User: The target is a DUF1877 domain-containing protein from Bacillales: MGMVGAYMRVSSEELTELLQEPDRFEELLEDEERQTDIDKAWHGLYFLLTGETDLDEIDRHSLGKAVFGGDVIDGETGLAYLTPREVEDLSTRLQYIELEALEARYDVTTMNEQELYPFEREWGLEEKQYLLDQFNELKRVFAQASREREALVTWIG

The starting design is an 82-residue minibinder: GDPFRAGRILRLFRELAKAANDGKTPLEEVLNKKNAFAREARETLELMETGTDIPFDPELYNFLLFLIKRSDEIYEKVKAAQ

Here is the predicted structure of the unmutated complex.
Amino acid sequence: MGMVGAYMRVSSEELTELLQEPDRFEELLEDEERQTDIDKAWHGLYFLLTGETDLDEIDRHSLGKAVFGGDVIDGETGLAYLTPREVEDLSTRLQYIELEALEARYDVTTMNEQELYPFEREWGLEEKQYLLDQFNELKRVFAQASREREALVTWIG
Amino acid sequence: GDPFRAGRILRLFRELAKAANDGKTPLEEVLNKKNAFAREARETLELMETGTDIPFDPELYNFLLFLIKRSDEIYEKVKAAQ
Repeated sequence: MGMVGAYMRVSSEELTELLQEPDRFEELLEDEERQTDIDKAWHGLYFLLTGETDLDEIDRHSLGKAVFGGDVIDGETGLAYLTPREVEDLSTRLQYIELEALEARYDVTTMNEQELYPFEREWGLEEKQYLLDQFNELKRVFAQASREREALVTWIG
Repeated sequence: GDPFRAGRILRLFRELAKAANDGKTPLEEVLNKKNAFAREARETLELMETGTDIPFDPELYNFLLFLIKRSDEIYEKVKAAQ
């Protein structure tokens, strides 16, 4: 089964309401059209984007927010969010990254030695293409949210 | 089940790491954050082991063990720096 990095597009008004009443997020989850995910790619993409393997340095590189989100909506749910301005900034930065540059950061030795999630699986050449495909999905969700001046709610689940 | 459990546990780990690395958080508070994280992580391991409310998921199980080990290492590093 494993853990999937997930995103939901919400309006600024919806984010404000959610910050006041986090339990309402369960109702929003019924709207599948606003949801997307990057599957199990979150740790691998975090490494490709930031160069960090350890999750204890998450805040060191601001591009890590594209994977883990920003501030927390509610301590009990573990939901995080990015404001529309943060989404716009991150979308611009993600679009600037050339795919070949990201591909050059793929490091089989480091990723396997540091046991990046899902670490019972071996990182190899097939997994590289998988991460690049999921990076394109990440860019797509941020670009869509940016165009509509939306916030993103993020979680791992 | 709780679709946010994994995310909550990871967030608690992030908060521990942030407090440990900021150079300002007292050791006692770092320990409290480690304990809060570990409580959620170990409870989830136990639920998977009993098969009660959470299906056994070896990827999640091993990841939580990894994070628990890292949380102890983080605390010991801060403690040693006192």

How does it sit on the target?

Advisor: Mainly through helices 1 and 3. Every structure and outcome here reflects a computed view of the interface, not a laboratory measurement.

On binder helix 1, Phe4 rests among the target's Phe25, Thr77, Leu79 and Trp155, while Gly7 shares a backbone hydrogen bond with target Ile156. The binder's Arg8 and Arg11 reach the target loop around Gly75 and Glu76. On helix 3, Phe63 meets the target's Met3, Trp42, Leu55, Tyr117 and Phe119. The binder's Arg14 and Arg70 form salt bridges with an acidic target loop, at Asp59 and Asp56 respectively.

User: In which direction does K18R, on helix 1, push binding?

Advisor: Nowhere; predicted binding stays put. Binder Lys18 only grazes target Asp59, whereas arginine forms a salt bridge with it. That aspartate already pairs with binder Arg14, so another partner may add little. The start remains the working design.

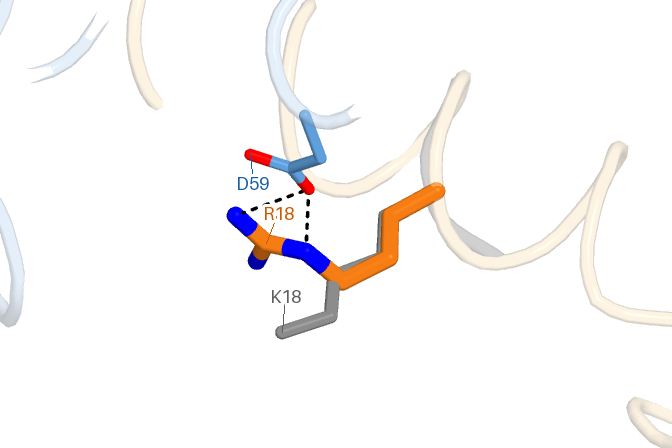
K18R beside target Asp59, with the old side chain gray, the new one orange and the target's residues blue. In every panel, a dashed line is a polar contact in that particular model; the text counts only contacts that most of the models share.

User: Would the F63I variant, altered on helix 3, bind less well than the working design?

Advisor: Yes, it is predicted to bind less well. Binder Phe63 fills a hydrophobic patch that includes target Met3, Trp42 and Tyr117. The isoleucine variant cannot be placed reliably, so its contacts are unknown, though a smaller, branched side chain may fail to span that patch. Phenylalanine stays.

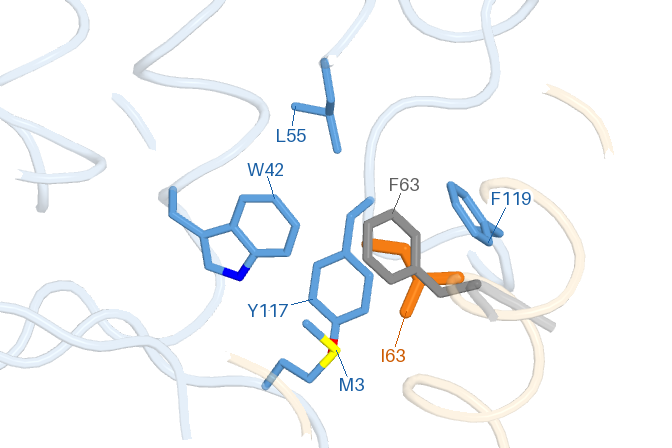
F63I with target Met3, Trp42, Leu55, Tyr117 and Phe119.

User: Does R11Y, on helix 1, improve complementarity at the interface?

Advisor: Yes, predicted binding improves greatly. Binder Arg11 lies against target Val72 and Gly75 and hydrogen-bonds to the latter's backbone. Tyrosine gives up that bond, keeps both neighbors and also reaches target Gly78. This valine and glycine surface may suit a neutral side chain better than a charged one. R11Y joins the working design.

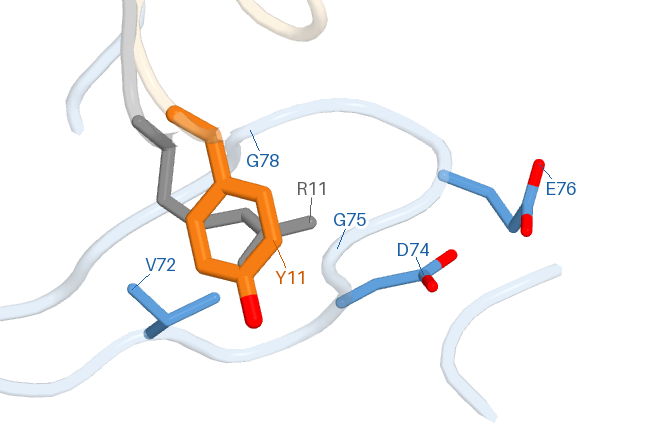
R11Y with target Val72, Asp74, Gly75, Glu76 and Gly78.

User: Does the R70Y variant outperform the working design?

Advisor: No, it is predicted to underperform. On binder helix 3, Arg70 now forms salt bridges with target Asp54 and Asp56. Tyrosine touches and hydrogen-bonds to both, but a neutral hydroxyl probably cannot replace a positive charge beside clustered carboxylates. Arginine stays.

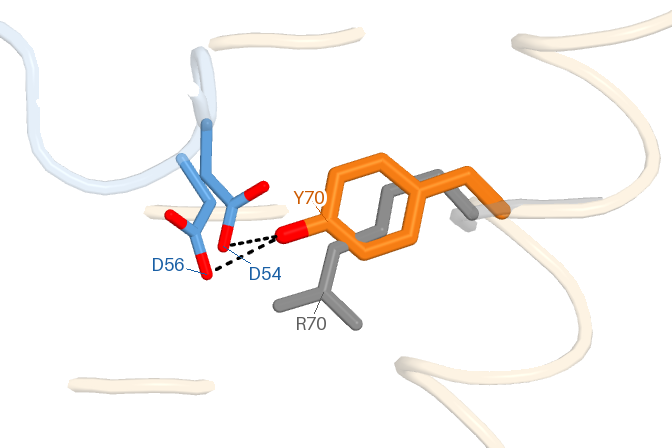
R70Y beside target Asp54 and Asp56.

User: Which way does R8Y, on helix 1, move binding?

Advisor: Downward, in the prediction. Binder Arg8 lies along target Glu76 and hydrogen-bonds to its backbone. Tyrosine spreads across target Gly75, Glu76 and Thr77 but lacks that bond. The wider contact apparently does not repay the loss of the bond, or of a positive charge near glutamate, so the mutation is dropped.

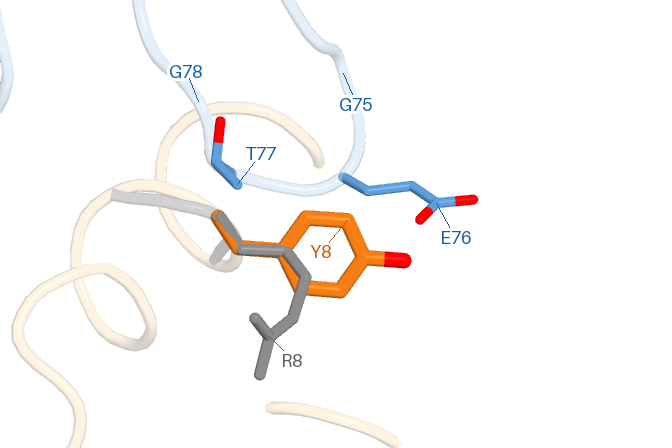
R8Y with target Gly75, Glu76, Thr77 and Gly78.

User: Would N62Y, on helix 3, make the design bind less well?

Advisor: No, it is expected to bind about as well. Both side chains touch target Phe119 and Glu120, but tyrosine loses asparagine's hydrogen bond to the glutamate. The salt bridge from binder Arg14 to target Asp59 also disappears. The contacts do not show what offsets these losses. The working design keeps Asn62.

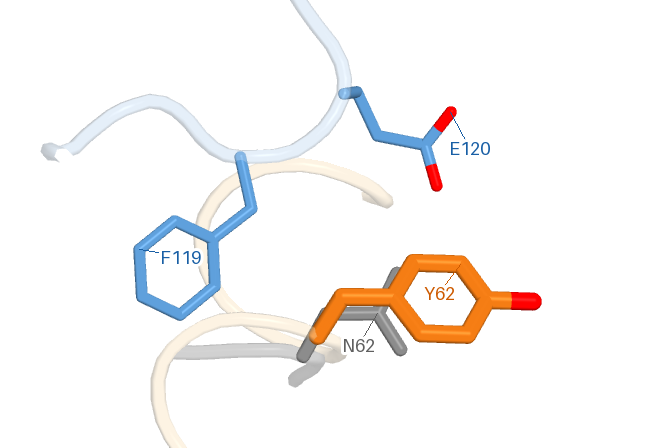
N62Y beside target Phe119 and Glu120.

User: Does P58L give a better fit to the target?

Advisor: No, computed binding is essentially unchanged. At the start of binder helix 3, proline and leucine alike only brush target Glu120, so the larger side chain seems to find nothing to bury. Binder Glu59 also comes close to that like-charged glutamate. Proline stays.

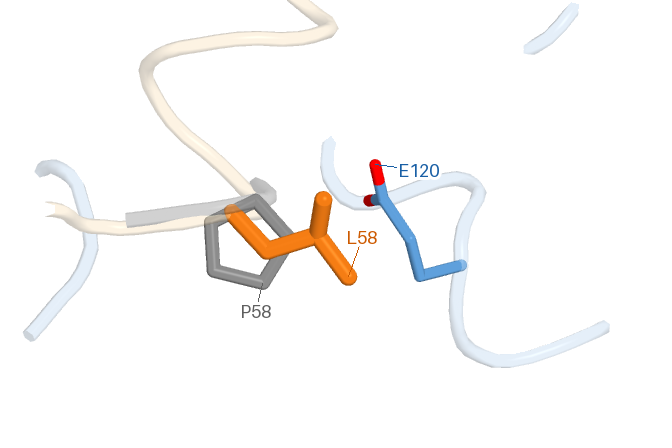
P58L near target Glu120.

User: Does the L60M variant, also on helix 3, outperform the working design?

Advisor: Yes, it is predicted to bind better. Leucine and methionine both lean on target Met3. Elsewhere, binder Leu10 gains contact with that same residue, and binder Phe63 with target His43. Meanwhile binder Arg14 loses its salt bridge to target Asp59, and binder Glu59 stops resting against target Lys40 and Tyr117. Flexible, unbranched methionine may let the nearby hydrophobic groups settle together, though these mixed changes leave the cause uncertain. L60M is carried forward.

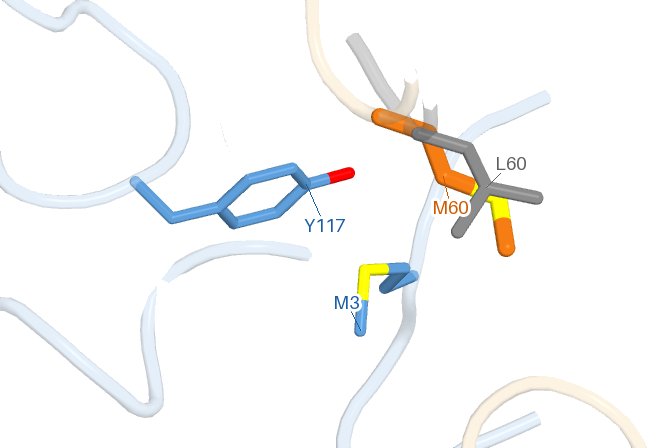
L60M with target Met3 and Tyr117.

User: In which direction does N21T push binding?

Advisor: Neither way, as modelled. Asn21, on binder helix 1, hydrogen-bonds to the backbone of target Asp56, while threonine makes no lasting contact. That bond appears to be worth little, perhaps because water can replace it. The working design keeps asparagine.

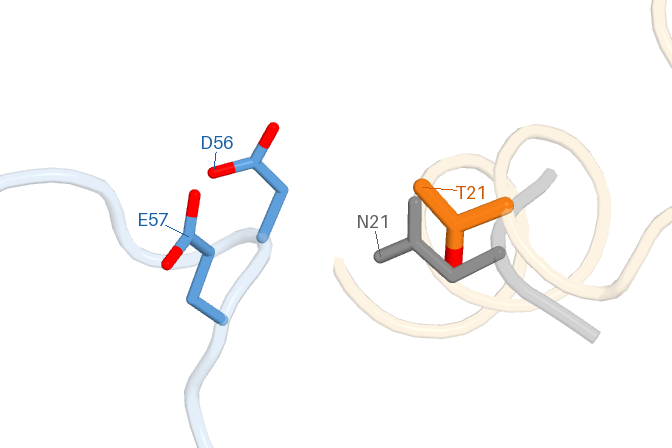
N21T near target Asp56 and Glu57.

User: Would the F66K variant bind less well than the working design?

Advisor: No, it is predicted to bind better. By this step Phe66, on binder helix 3, only skims target Gln114, whereas lysine lies against target Glu115. A long polar side chain plausibly suits this polar loop better than an underused ring.

Elsewhere, binder Arg14 regains its salt bridge with target Asp59 and hydrogen-bonds to the backbone of target Gly70, and binder Glu59 returns to target Tyr117. The binder's Leu10 and Phe63 lose touch with target Trp42 and His43 respectively. The benefit may therefore be partly indirect. F66K joins the working design.

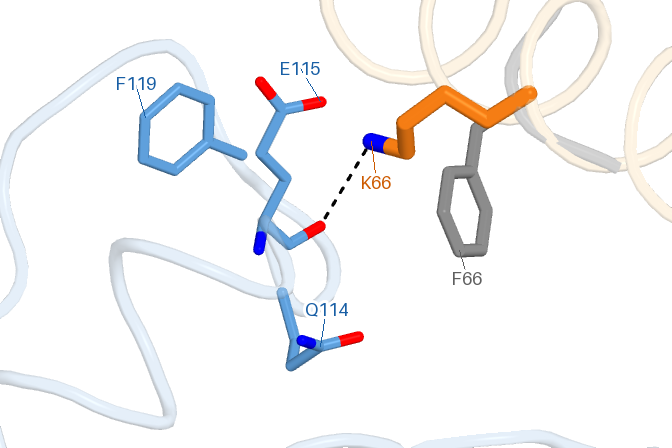
F66K with target Gln114, Glu115 and Phe119.

User: Does A17I, on helix 1, improve complementarity?

Advisor: No, predicted binding worsens. Binder Ala17 sits against target Asp56, and isoleucine reaches no additional partner. Its hydrophobic bulk may crowd the aspartate or shield its charge from water. Alanine stays.

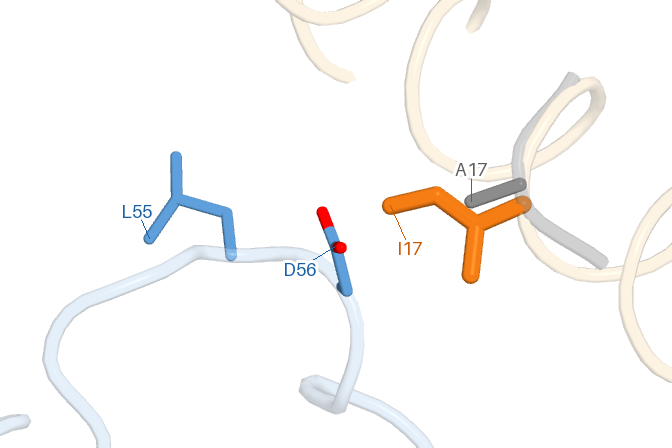
A17I beside target Leu55 and Asp56.

User: Does the K66Q variant do better than the working design?

Advisor: No, they are predicted to perform alike. Glutamine keeps lysine's contact with target Glu115 and adds a hydrogen bond to its backbone. This suggests that binder position 66 suits a long polar side chain with or without a positive charge. Lysine is retained.

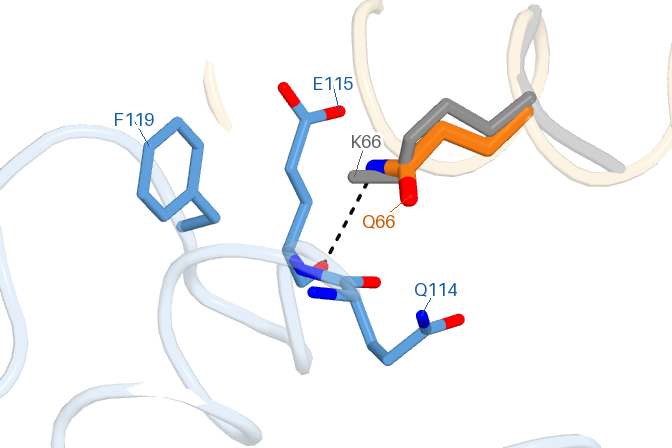
K66Q with target Gln114, Glu115 and Phe119.

User: Which way does N21L shift binding?

Advisor: Computed binding holds level. In the current working design, Asn21 makes only glancing contact with target Asp56 and Glu57. Leucine settles against that glutamate, but a hydrophobic group probably gains little there. As with threonine, the position looks tolerant, and asparagine stays.

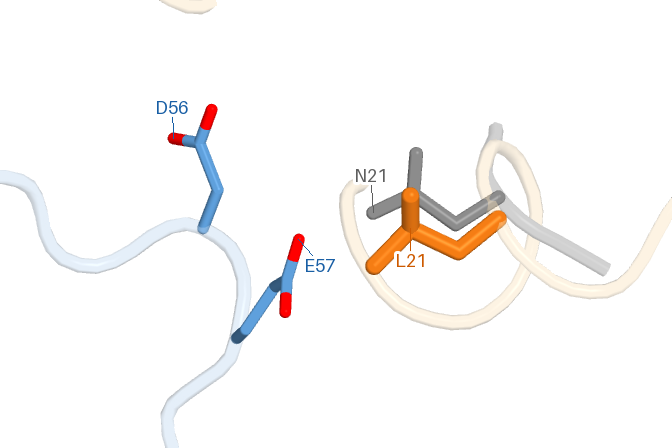
N21L near target Asp56 and Glu57.

User: Would G7W, on helix 1, leave the design binding less well?

Advisor: Yes, weaker binding is predicted. The backbone hydrogen bond to target Ile156 survives. Tryptophan also presses against the target's Phe68, Gly78, Leu79, Trp155 and Ile156 and hydrogen-bonds to the Gly78 backbone. Binder Tyr11 recovers a lapsed contact with target Gly78, while binder Arg14 loses its bond to target Gly70.

More contact need not mean a better fit: glycine probably lets the helix lie close to the target strand, where a large ring may cause strain. Glycine stays.

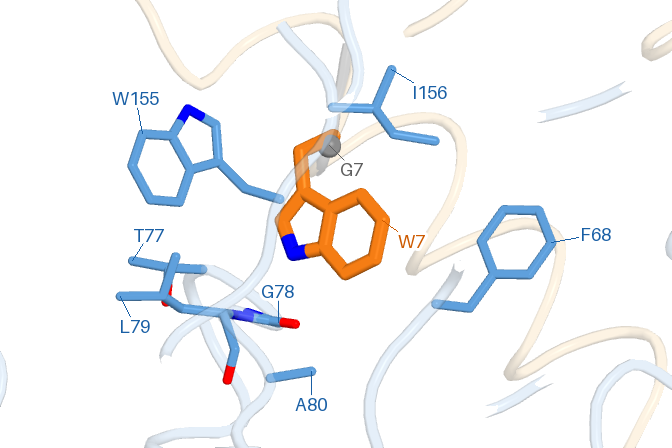
G7W with target residues including Phe68, Gly78, Leu79, Trp155 and Ile156.

User: Does Y11Q improve the fit at the interface?

Advisor: No, predicted binding is about the same. Binder Tyr11 touches target Val72 and Gly75, while glutamine touches Val72 and Gly78. Binder Arg14 also gains contact with target Asp59 and hydrogen bonds to the backbones of target Phe68 and Gly69, which may compensate for the missing ring. Since glutamine matches tyrosine, the earlier gain may owe more to replacing arginine with a neutral residue than to aromaticity. Tyrosine is retained.

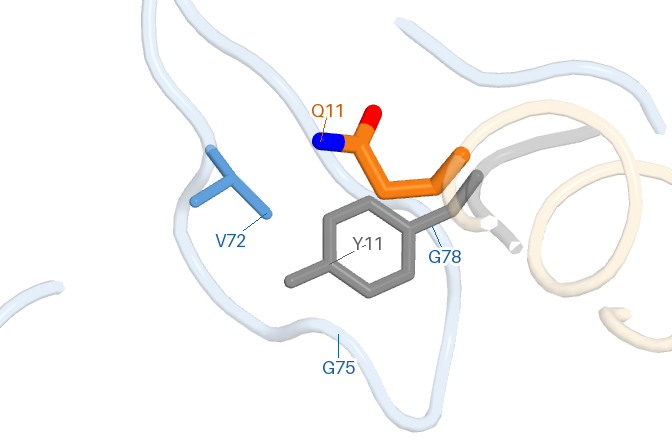
Y11Q with target Val72, Gly75 and Gly78.

User: Does the A38L variant outperform the working design?

Advisor: No, the two are expected to bind alike. Position 38 lies on binder helix 2, where neither alanine nor leucine holds any persistent contact with the target, which probably explains the indifference. Alanine stays.

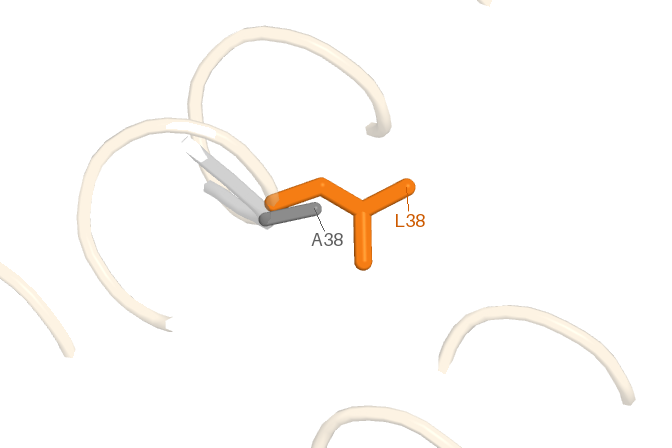
A38L, with no target residue close enough to be drawn.

User: Which design ranks best overall?

Advisor: The one carrying R11Y, L60M and F66K: GDPFRAGRILYLFRELAKAANDGKTPLEEVLNKKNAFAREARETLELMETGTDIPFDPEMYNFLLKLIKRSDEIYEKVKAAQ

It is predicted to bind far better than the start, and its interface is modelled with confidence.

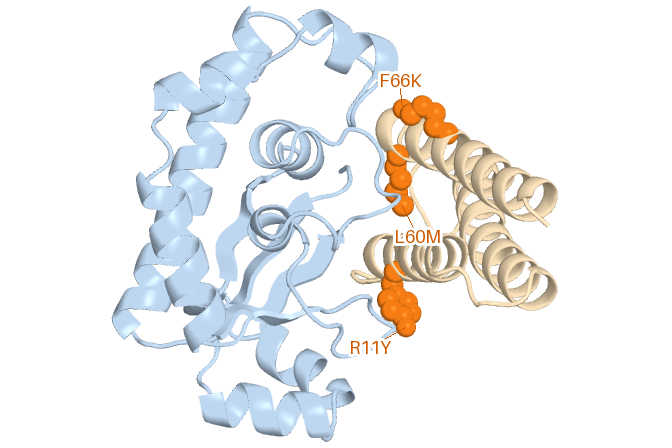
The whole final complex, with the target pale blue, the binder pale orange and the side chains changed by R11Y, L60M and F66K as orange spheres.

User: What does this target want from a binder?

Advisor: The predictions favor hydrophobic anchors with polar and charged residues around them. Binder Phe63, against target Met3, Trp42, Leu55 and Tyr117, is preferred over isoleucine, and methionine over leucine at binder position 60. The binder's Phe4 and Leu10 also appear to anchor the interface, though no mutation tests them.

Around these, the predictions favor arginine at binder position 70 for target Asp54 and Asp56, and at position 8 for target Glu76. Binder Arg14, also untested, pairs with target Asp59. The largest predicted gain comes at binder position 11, where neutral tyrosine or glutamine suits the loop around target Val72. Binder position 66 does well with lysine or glutamine beside target Glu115.

The predictions argue against bulk at the binder's Gly7 and Ala17, and against trading the arginines at 8 and 70 for tyrosine. The mutations tried at binder positions 18, 21, 38, 58 and 62 make little computed difference, even when one adds a salt bridge.